Designing a minibinder against LivG

The target is the probable branched-chain amino acid transport ATP-binding protein LivG.

Target sequence: MALLEIRKLSKSFGGLKAVNSVDLDVEEESITGLIGPNGSGKTTLFNMISGVVQRDSGEIWFMKERIDGLQPFKIYAKGIVRSFQIPRLFWRLTVLDNMLIAAREFIGESFTGTLFRRGKWVSEERKLVDKALDILRLLGLSESAFRFAYQLSGGQMKLLEIGRALMADPKLLLLDEPTAGVHPKLAQDIFRKIEEIRRIYGTAVFVIEHRVETLFSYADWVYVMDNGSLIYSGKPSGVVLDARVQKAYLGDIYVA

Starting binder sequence: MKDNYTEEELYEMYKEQLKIAEEAEDKYMGLPEGASKELKEEYDKEAEEQHRILREILGMLRAL

Predicted starting complex, target first:
Amino acid sequence: MALLEIRKLSKSFGGLKAVNSVDLDVEEESITGLIGPNGSGKTTLFNMISGVVQRDSGEIWFMKERIDGLQPFKIYAKGIVRSFQIPRLFWRLTVLDNMLIAAREFIGESFTGTLFRRGKWVSEERKLVDKALDILRLLGLSESAFRFAYQLSGGQMKLLEIGRALMADPKLLLLDEPTAGVHPKLAQDIFRKIEEIRRIYGTAVFVIEHRVETLFSYADWVYVMDNGSLIYSGKPSGVVLDARVQKAYLGDIYVA
Amino acid sequence: MKDNYTEEELYEMYKEQLKIAEEAEDKYMGLPEGASKELKEEYDKEAEEQHRILREILGMLRAL
Repeated sequence: MALLEIRKLSKSFGGLKAVNSVDLDVEEESITGLIGPNGSGKTTLFNMISGVVQRDSGEIWFMKERIDGLQPFKIYAKGIVRSFQIPRLFWRLTVLDNMLIAAREFIGESFTGTLFRRGKWVSEERKLVDKALDILRLLGLSESAFRFAYQLSGGQMKLLEIGRALMADPKLLLLDEPTAGVHPKLAQDIFRKIEEIRRIYGTAVFVIEHRVETLFSYADWVYVMDNGSLIYSGKPSGVVLDARVQKAYLGDIYVA
Repeated sequence: MKDNYTEEELYEMYKEQLKIAEEAEDKYMGLPEGASKELKEEYDKEAEEQHRILREILGMLRAL
């Protein structure tokens, strides 16, 4: 049963159909890839799922409920978390503090009011600390928990951003190019951690990537977008062999 | 800062200080590369002081 169901989803900006009658599913506890040439509509699709951009037509269903038309904070409340919607990283605070602040900032106005009315800061803080430390251990950041965020390497920062998103207990995690600008070996490490997240927490992951080699080693399913439309849906192994995919990339798509 | 803040008082202090620390960091990070060493140091000191205060409030919340 699909966790996220998108049906005939469309969005135009002026005369440009940025998303053009897209149908896709994201299964529970899966890693699903979204790739395509620059300008193919990938980011617009994620913006629509997260409520940042409102659709022109079509449907978005999450856990058998309509979410098209909802504000971003309501979509967060249902369990869809996008890594770039997390509050900015506080360089002068510890790694642990950044995890805890992210959790409280995800709560938003409604959660802020709930915590305040309940007077439960200390009890919630201890639960959040345990959770944060467990997530940091999963990500290999346990020894950095009490270091300041500015002391992290670029790769550790990428992992911290994923960890901060996990503080919201997502059922579906949207990742925008989590390995952009990192060394290929580090990209492998990041995806290894993403697979552990899926396995340990049961989190579904929907990930945009530009570099396909690492993605294909970990994804259960891949969608390819071109000019706002889906041109491929299938296992990673079939992507480079598909004629429409080859044409969209002008034959330059390769798998290592 | 007094020794016996209530949880509600500390939480309100935390929310306000978070905004102040964020603003101070933004001012420091927003300085042009050509800004004087003295100006950069002044903004860096202010950002650090506001984050020190934030860390103190978080510490008091953890100690409840």

Every structure, gain and loss described here is computed rather than measured.

1. Q: The starting design is our baseline, and the model cannot place it reliably on LivG, so its residues have no defined partners. What does E7K/D44V/L61F do across its two helices? A: The variant scores below the baseline. Its placement is also uncertain, so contacts cannot explain the loss.

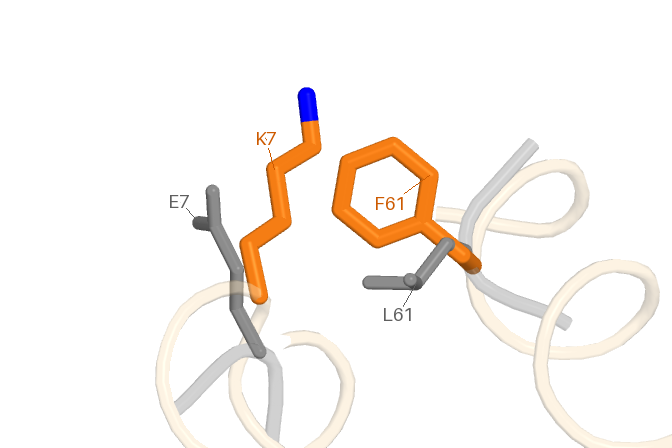
E7K and L61F, with the old binder overlaid on the new pose, old side chains in gray and new ones in orange; target residues, otherwise blue, are too distant to appear. These views use one predicted model apiece and draw its polar contacts as dashes; the text follows the consensus of the predictions, so the two can differ.

2. Q: Does L58F/R62F, which puts aromatic rings at two of the binder's second-helix positions, help? A: The pair is computed to be unfavorable. The added hydrophobic surface produces no dependable binding mode.

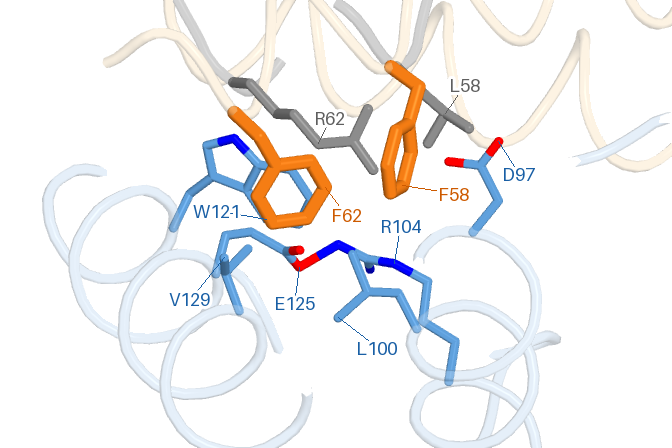
L58F and R62F with target Asp97, Leu100, Arg104, Trp121, Glu125 and Val129.

3. Q: What about Y11I/R55Q, which takes a ring from the binder's first helix and a positive charge from its second? A: By the model, this design is less likely to bind. It has no settled interface from which to read a cause.

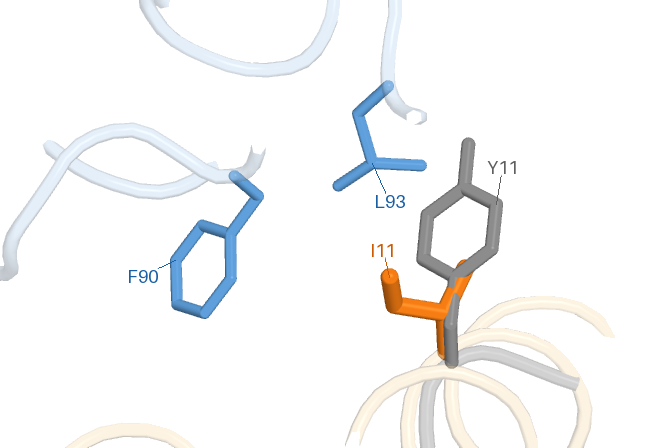
Y11I with target Phe90 and Leu93, the old binder overlaid on the new pose.

4. Q: How does the binder fare with K15S/D44Y/L54F, trading two charged residues and a leucine for a serine and two aromatics? A: The combination is expected to reduce affinity. Where the binder sits remains unresolved.

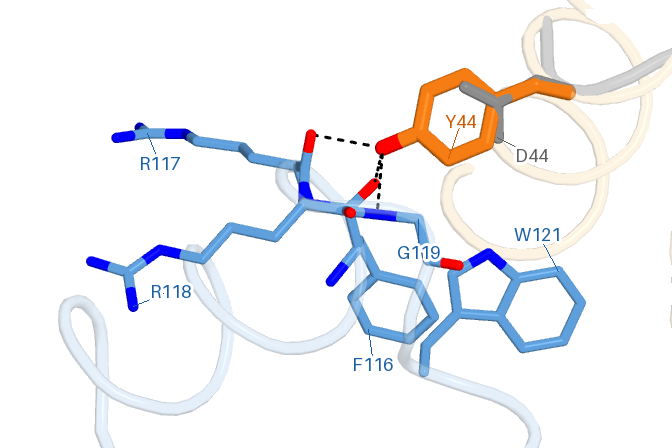
D44Y with target Phe116, Arg117, Arg118 and Trp121, the old binder overlaid on the new pose.

5. Q: Y11Q/H51D/R62K replaces two binder rings with an amide and an acid, and keeps position 62 positive. What follows? A: It scores below the baseline, again without trustworthy contacts to interpret.

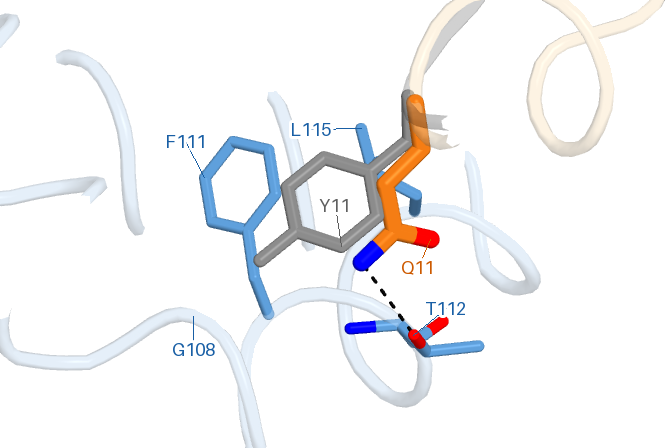
Y11Q with target Phe111, Thr112 and Leu115, the old binder overlaid on the new pose.

6. Q: What if those same rings become methionine and glutamate, in Y11M/H51E? A: The change is predicted to be damaging. The binder's position stays uncertain, and neither mutation can be blamed alone.

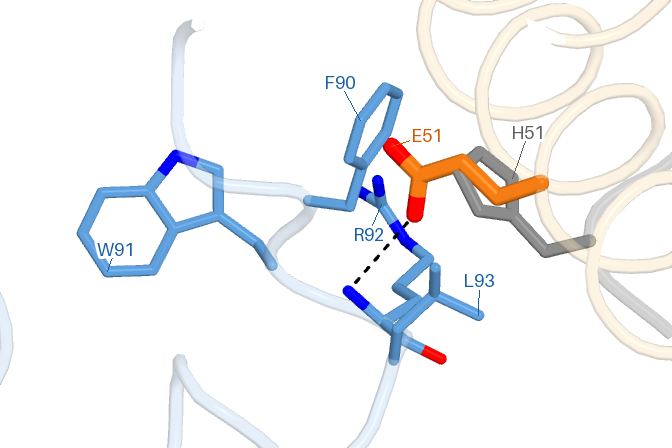
H51E with target Phe90, Trp91, Arg92 and Leu93.

7. Q: E48Q/R62E neutralizes one charge on the binder's second helix and reverses another. Does that matter? A: The model rates the variant less likely to bind, but offers no clear interface to show why.

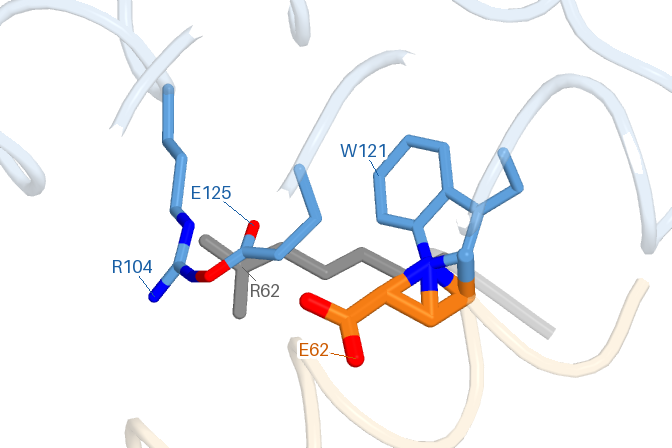
R62E with target Arg104, Trp121 and Glu125, the old binder overlaid on the new pose.

8. Q: What comes of E25K/L61V/L64A, which reverses a first-helix charge and shortens two leucines near the binder's end? A: The set is computed to be unfavorable. Placement is still unreliable, and the starting design remains the baseline.

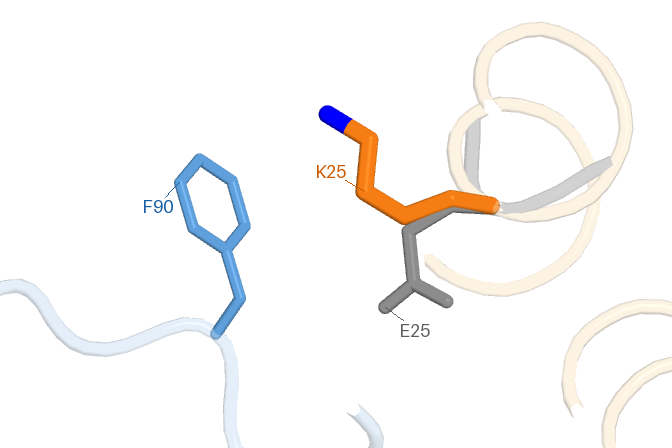
E25K with target Phe90, the old binder overlaid on the new pose.

9. Q: Binder Tyr11 and His51 have no established partners. What happens when Y11N/H51F makes the first smaller and the second more hydrophobic? A: The variant scores above the baseline and replaces it. The binder now has a well-defined position, with its Phe51 resting against target Phe90, Arg92 and Leu93, while its Asn11 only grazes target Arg118 and Trp121. A nonpolar ring plausibly anchors this target loop better than histidine or the acids tried earlier, although the two mutations are not tested separately.

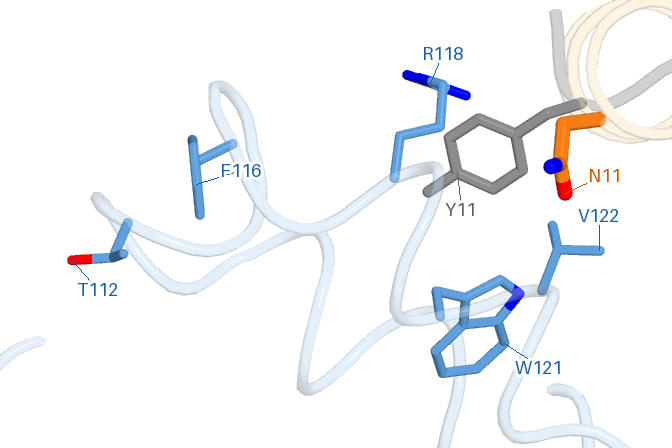
Y11N with target Thr112, Phe116, Arg118, Trp121 and Val122.

10. Q: Binder Asp3 lies in a loop with no lasting target contact, while Glu25, on the first helix, forms a salt bridge with target Arg92. What does swapping the acids with D3E/E25D do? A: It is expected to reduce affinity and is dropped. Binder Asp25 pairs with both Arg88 and Arg92 of the target, so the loss has no obvious local explanation. Changes elsewhere are mixed: binder Arg62, for example, gains a salt bridge to target Glu125 but also approaches the like-charged target Arg104.

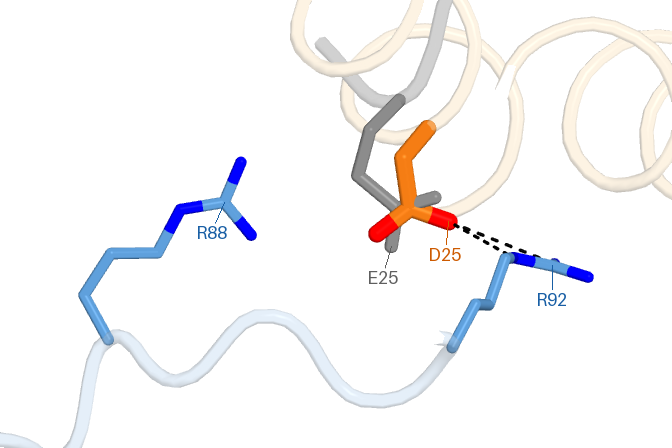
E25D with target Arg88 and Arg92.

11. Q: Binder Glu22, on the first helix, has a backbone hydrogen bond with target Arg88 and leans on target Phe90. How does E22D alone fare? A: The mutation is predicted to be advantageous and joins the baseline. Asp22 keeps both interactions and adds a salt bridge to Arg88, suggesting that the shorter side chain positions its charge better. Binder Leu18 also gains contact with target Ile101, while binder Glu7 loses touch with target Val122.

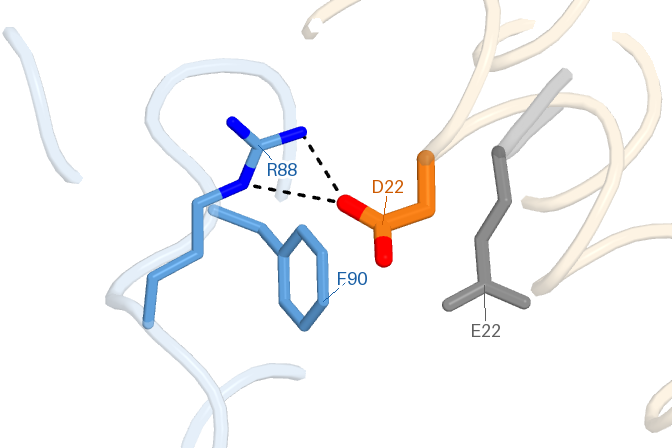
E22D with target Arg88 and Phe90.

12. Q: On the same binder helix, Leu18 nestles against target Phe90 and Ile101, and Asp26 forms a salt bridge with target Arg88. What is the effect of L18T/D26Q? A: The variant scores below the baseline. Thr18 merely brushes Phe90, and Gln26 touches Arg88 without the charge pairing. Binder Asn11 also stops packing against target Trp121. Lost hydrophobic contact, the lost salt bridge or both could be responsible.

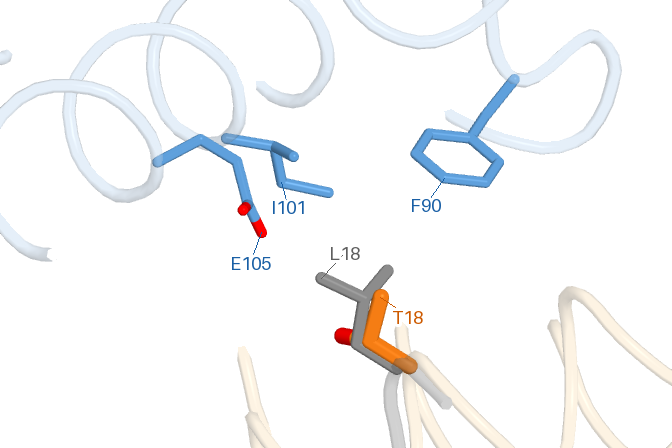
L18T with target Phe90, Ile101 and Glu105.

13. Q: Early in the binder's first helix, Glu7 and Asn11 both touch target Trp121, with Asn11 also hydrogen bonding to it. What does E7D/N11Y bring? A: It is expected to enhance affinity, and both mutations carry forward. The restored Tyr11 lies against target Thr112, Phe116 and Trp121. Binder Asp7 and Glu8 also meet Phe116, and binder Leu58 reaches target Leu93. Tyrosine probably covers this aromatic patch better than asparagine, which hints that trial 9 owes its gain to Phe51.

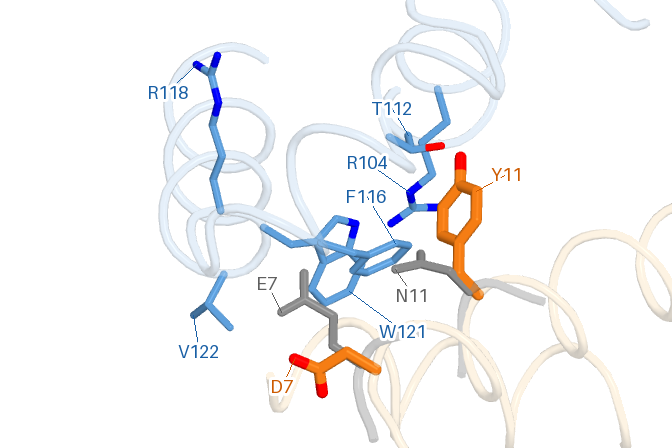
E7D and N11Y with target residues including Thr112, Phe116 and Trp121.

14. Q: Binder Asp7 touches target Phe116, whereas Glu42 and Gly59 on the binder's second helix have no consistent partners. How does D7E/E42K/G59A compare? A: By the model, it is more likely to bind, and it becomes the baseline. The longer Glu7 spans target Phe116 and Val122, and binder Tyr11 now touches and hydrogen bonds to target Glu109. Lys42 and Ala59 make no stable target contact, though alanine may steady the helix better than glycine. The gain cannot be assigned to any one mutation.

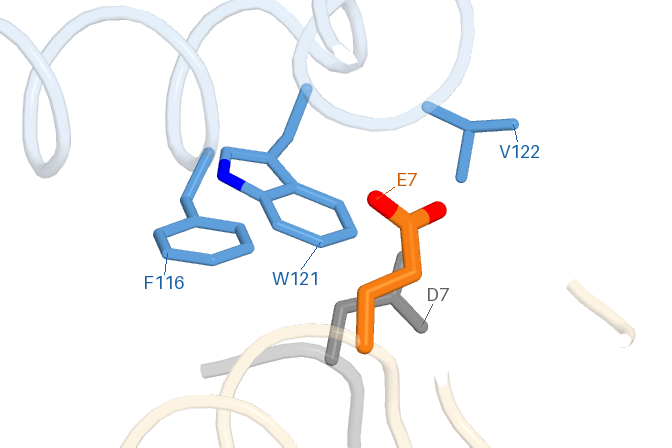
D7E with target Phe116, Trp121 and Val122.

15. Q: From the binder's second helix, Glu48 and Arg62 form salt bridges with target Arg92 and Asp97, respectively. What happens with E48S/R62L? A: The variant scores far below the baseline. Ser48 offers Arg92 a hydrogen bond but no charge, and Leu62 only skims target Leu100, Glu125 and Val129. Binder Tyr11 also loses target Glu109, and binder Lys15 loses its salt bridge to target Glu105. The original charge pairs may help hold both helices in place.

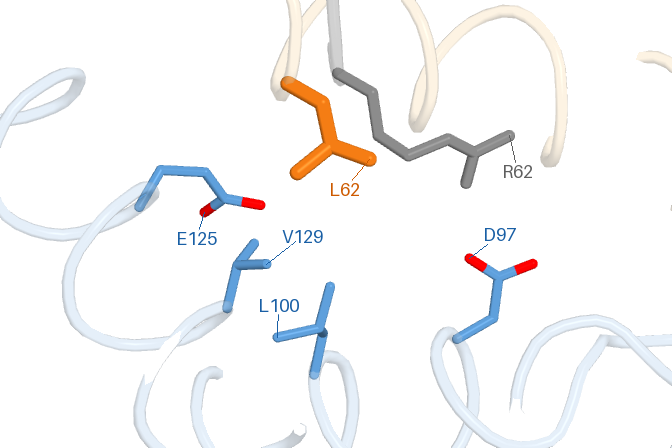
R62L with target Asp97, Leu100, Glu125 and Val129.

16. Q: Binder Glu25 and Asp26 pair with target Arg92 and Arg88, respectively. Binder Arg55 hydrogen bonds to the backbone of Arg92 and lies along target Leu93 and Phe148. What does E25W/D26Q/R55W do? A: It is predicted to be severely damaging, and the model can no longer place the binder with confidence. Removing acids beside the target arginines while adding two bulky rings likely spoils both charge matching and fit.

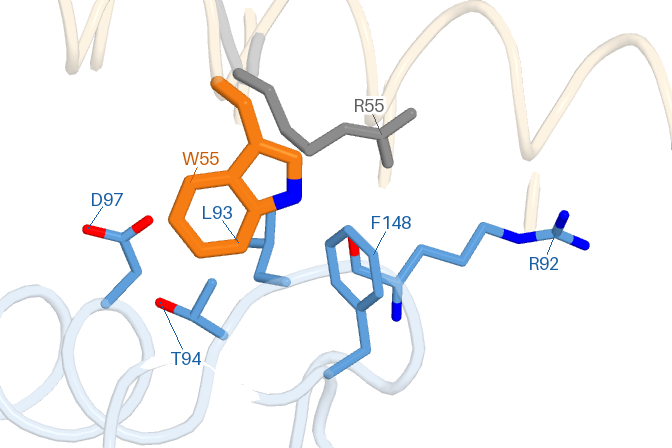
R55W with target Arg92, Leu93, Asp97 and Phe148, the variant overlaid on the baseline's pose.

17. Q: Binder Asp22 engages target Arg88 and Phe90, and binder Glu48 pairs with target Arg92. How does D22Y/E48I fare? A: The pair is computed to be strongly unfavorable, and the defined binding mode disappears. Neither tyrosine nor isoleucine can balance an arginine's charge, a likely cause, though their separate effects are unknown.

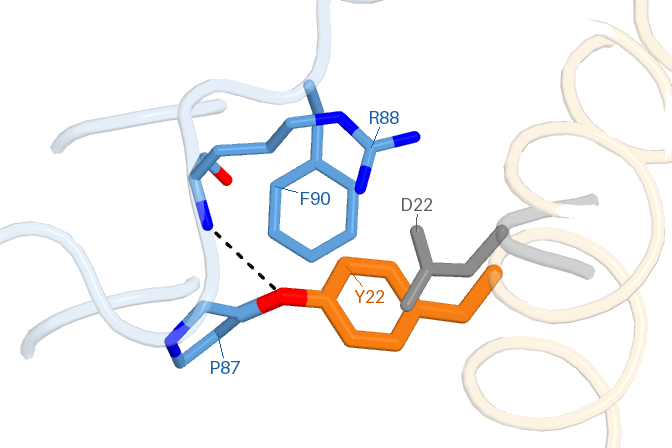
D22Y with target Pro87, Arg88 and Phe90.

The best design overall comes from trial 14. It scores far above the start and has a confidently predicted interface. Because binder positions 7 and 11 return to their original residues, its net mutations are E22D/E42K/H51F/G59A.

Final binder sequence: MKDNYTEEELYEMYKEQLKIADEAEDKYMGLPEGASKELKEKYDKEAEEQFRILREILAMLRAL

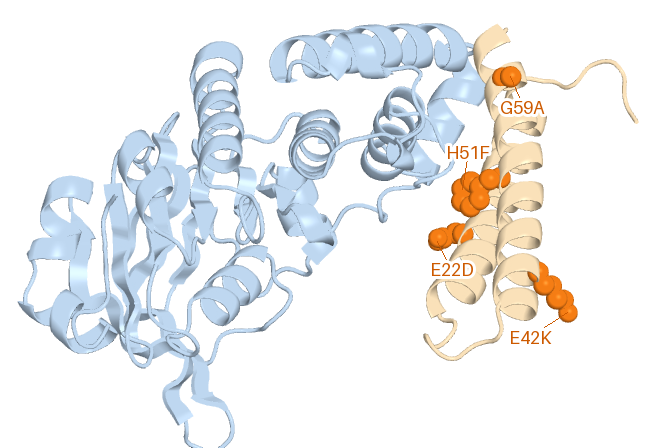
The final complex, with the target in pale blue, the binder in pale orange and side chains that differ from the start as orange spheres.

So what does LivG want from a binder? The predictions favor hydrophobic coverage of two patches. At one, binder Phe51 and Leu18, supported by Leu54 and Leu58, cover target Phe90, Leu93 and Ile101. At the other, binder Tyr11 lays its ring against target Phe116 and Trp121 and hydrogen bonds to target Glu109, with binder Glu7, Leu61 and Leu64 adding contact nearby.

Around these patches, the predictions favor complementary charges. Binder acids at 22 and 26 face target Arg88, and those at 25, 44 and 48 face target Arg92. Binder Lys15 meets target Glu105 and Glu109, binder Arg62 meets target Asp97, and binder Arg55 holds the target loop's backbone. Aspartate over glutamate at 22 is the only preference isolated by a single mutation, and the same shortening at 25 belongs to a lower-scoring variant.

The predictions argue against shrinking binder Leu18, placing an acid at 51 or replacing Arg62. Above all, they disfavor trading charged interface residues for neutral or bulky hydrophobic ones, a feature shared by all the largest computed losses.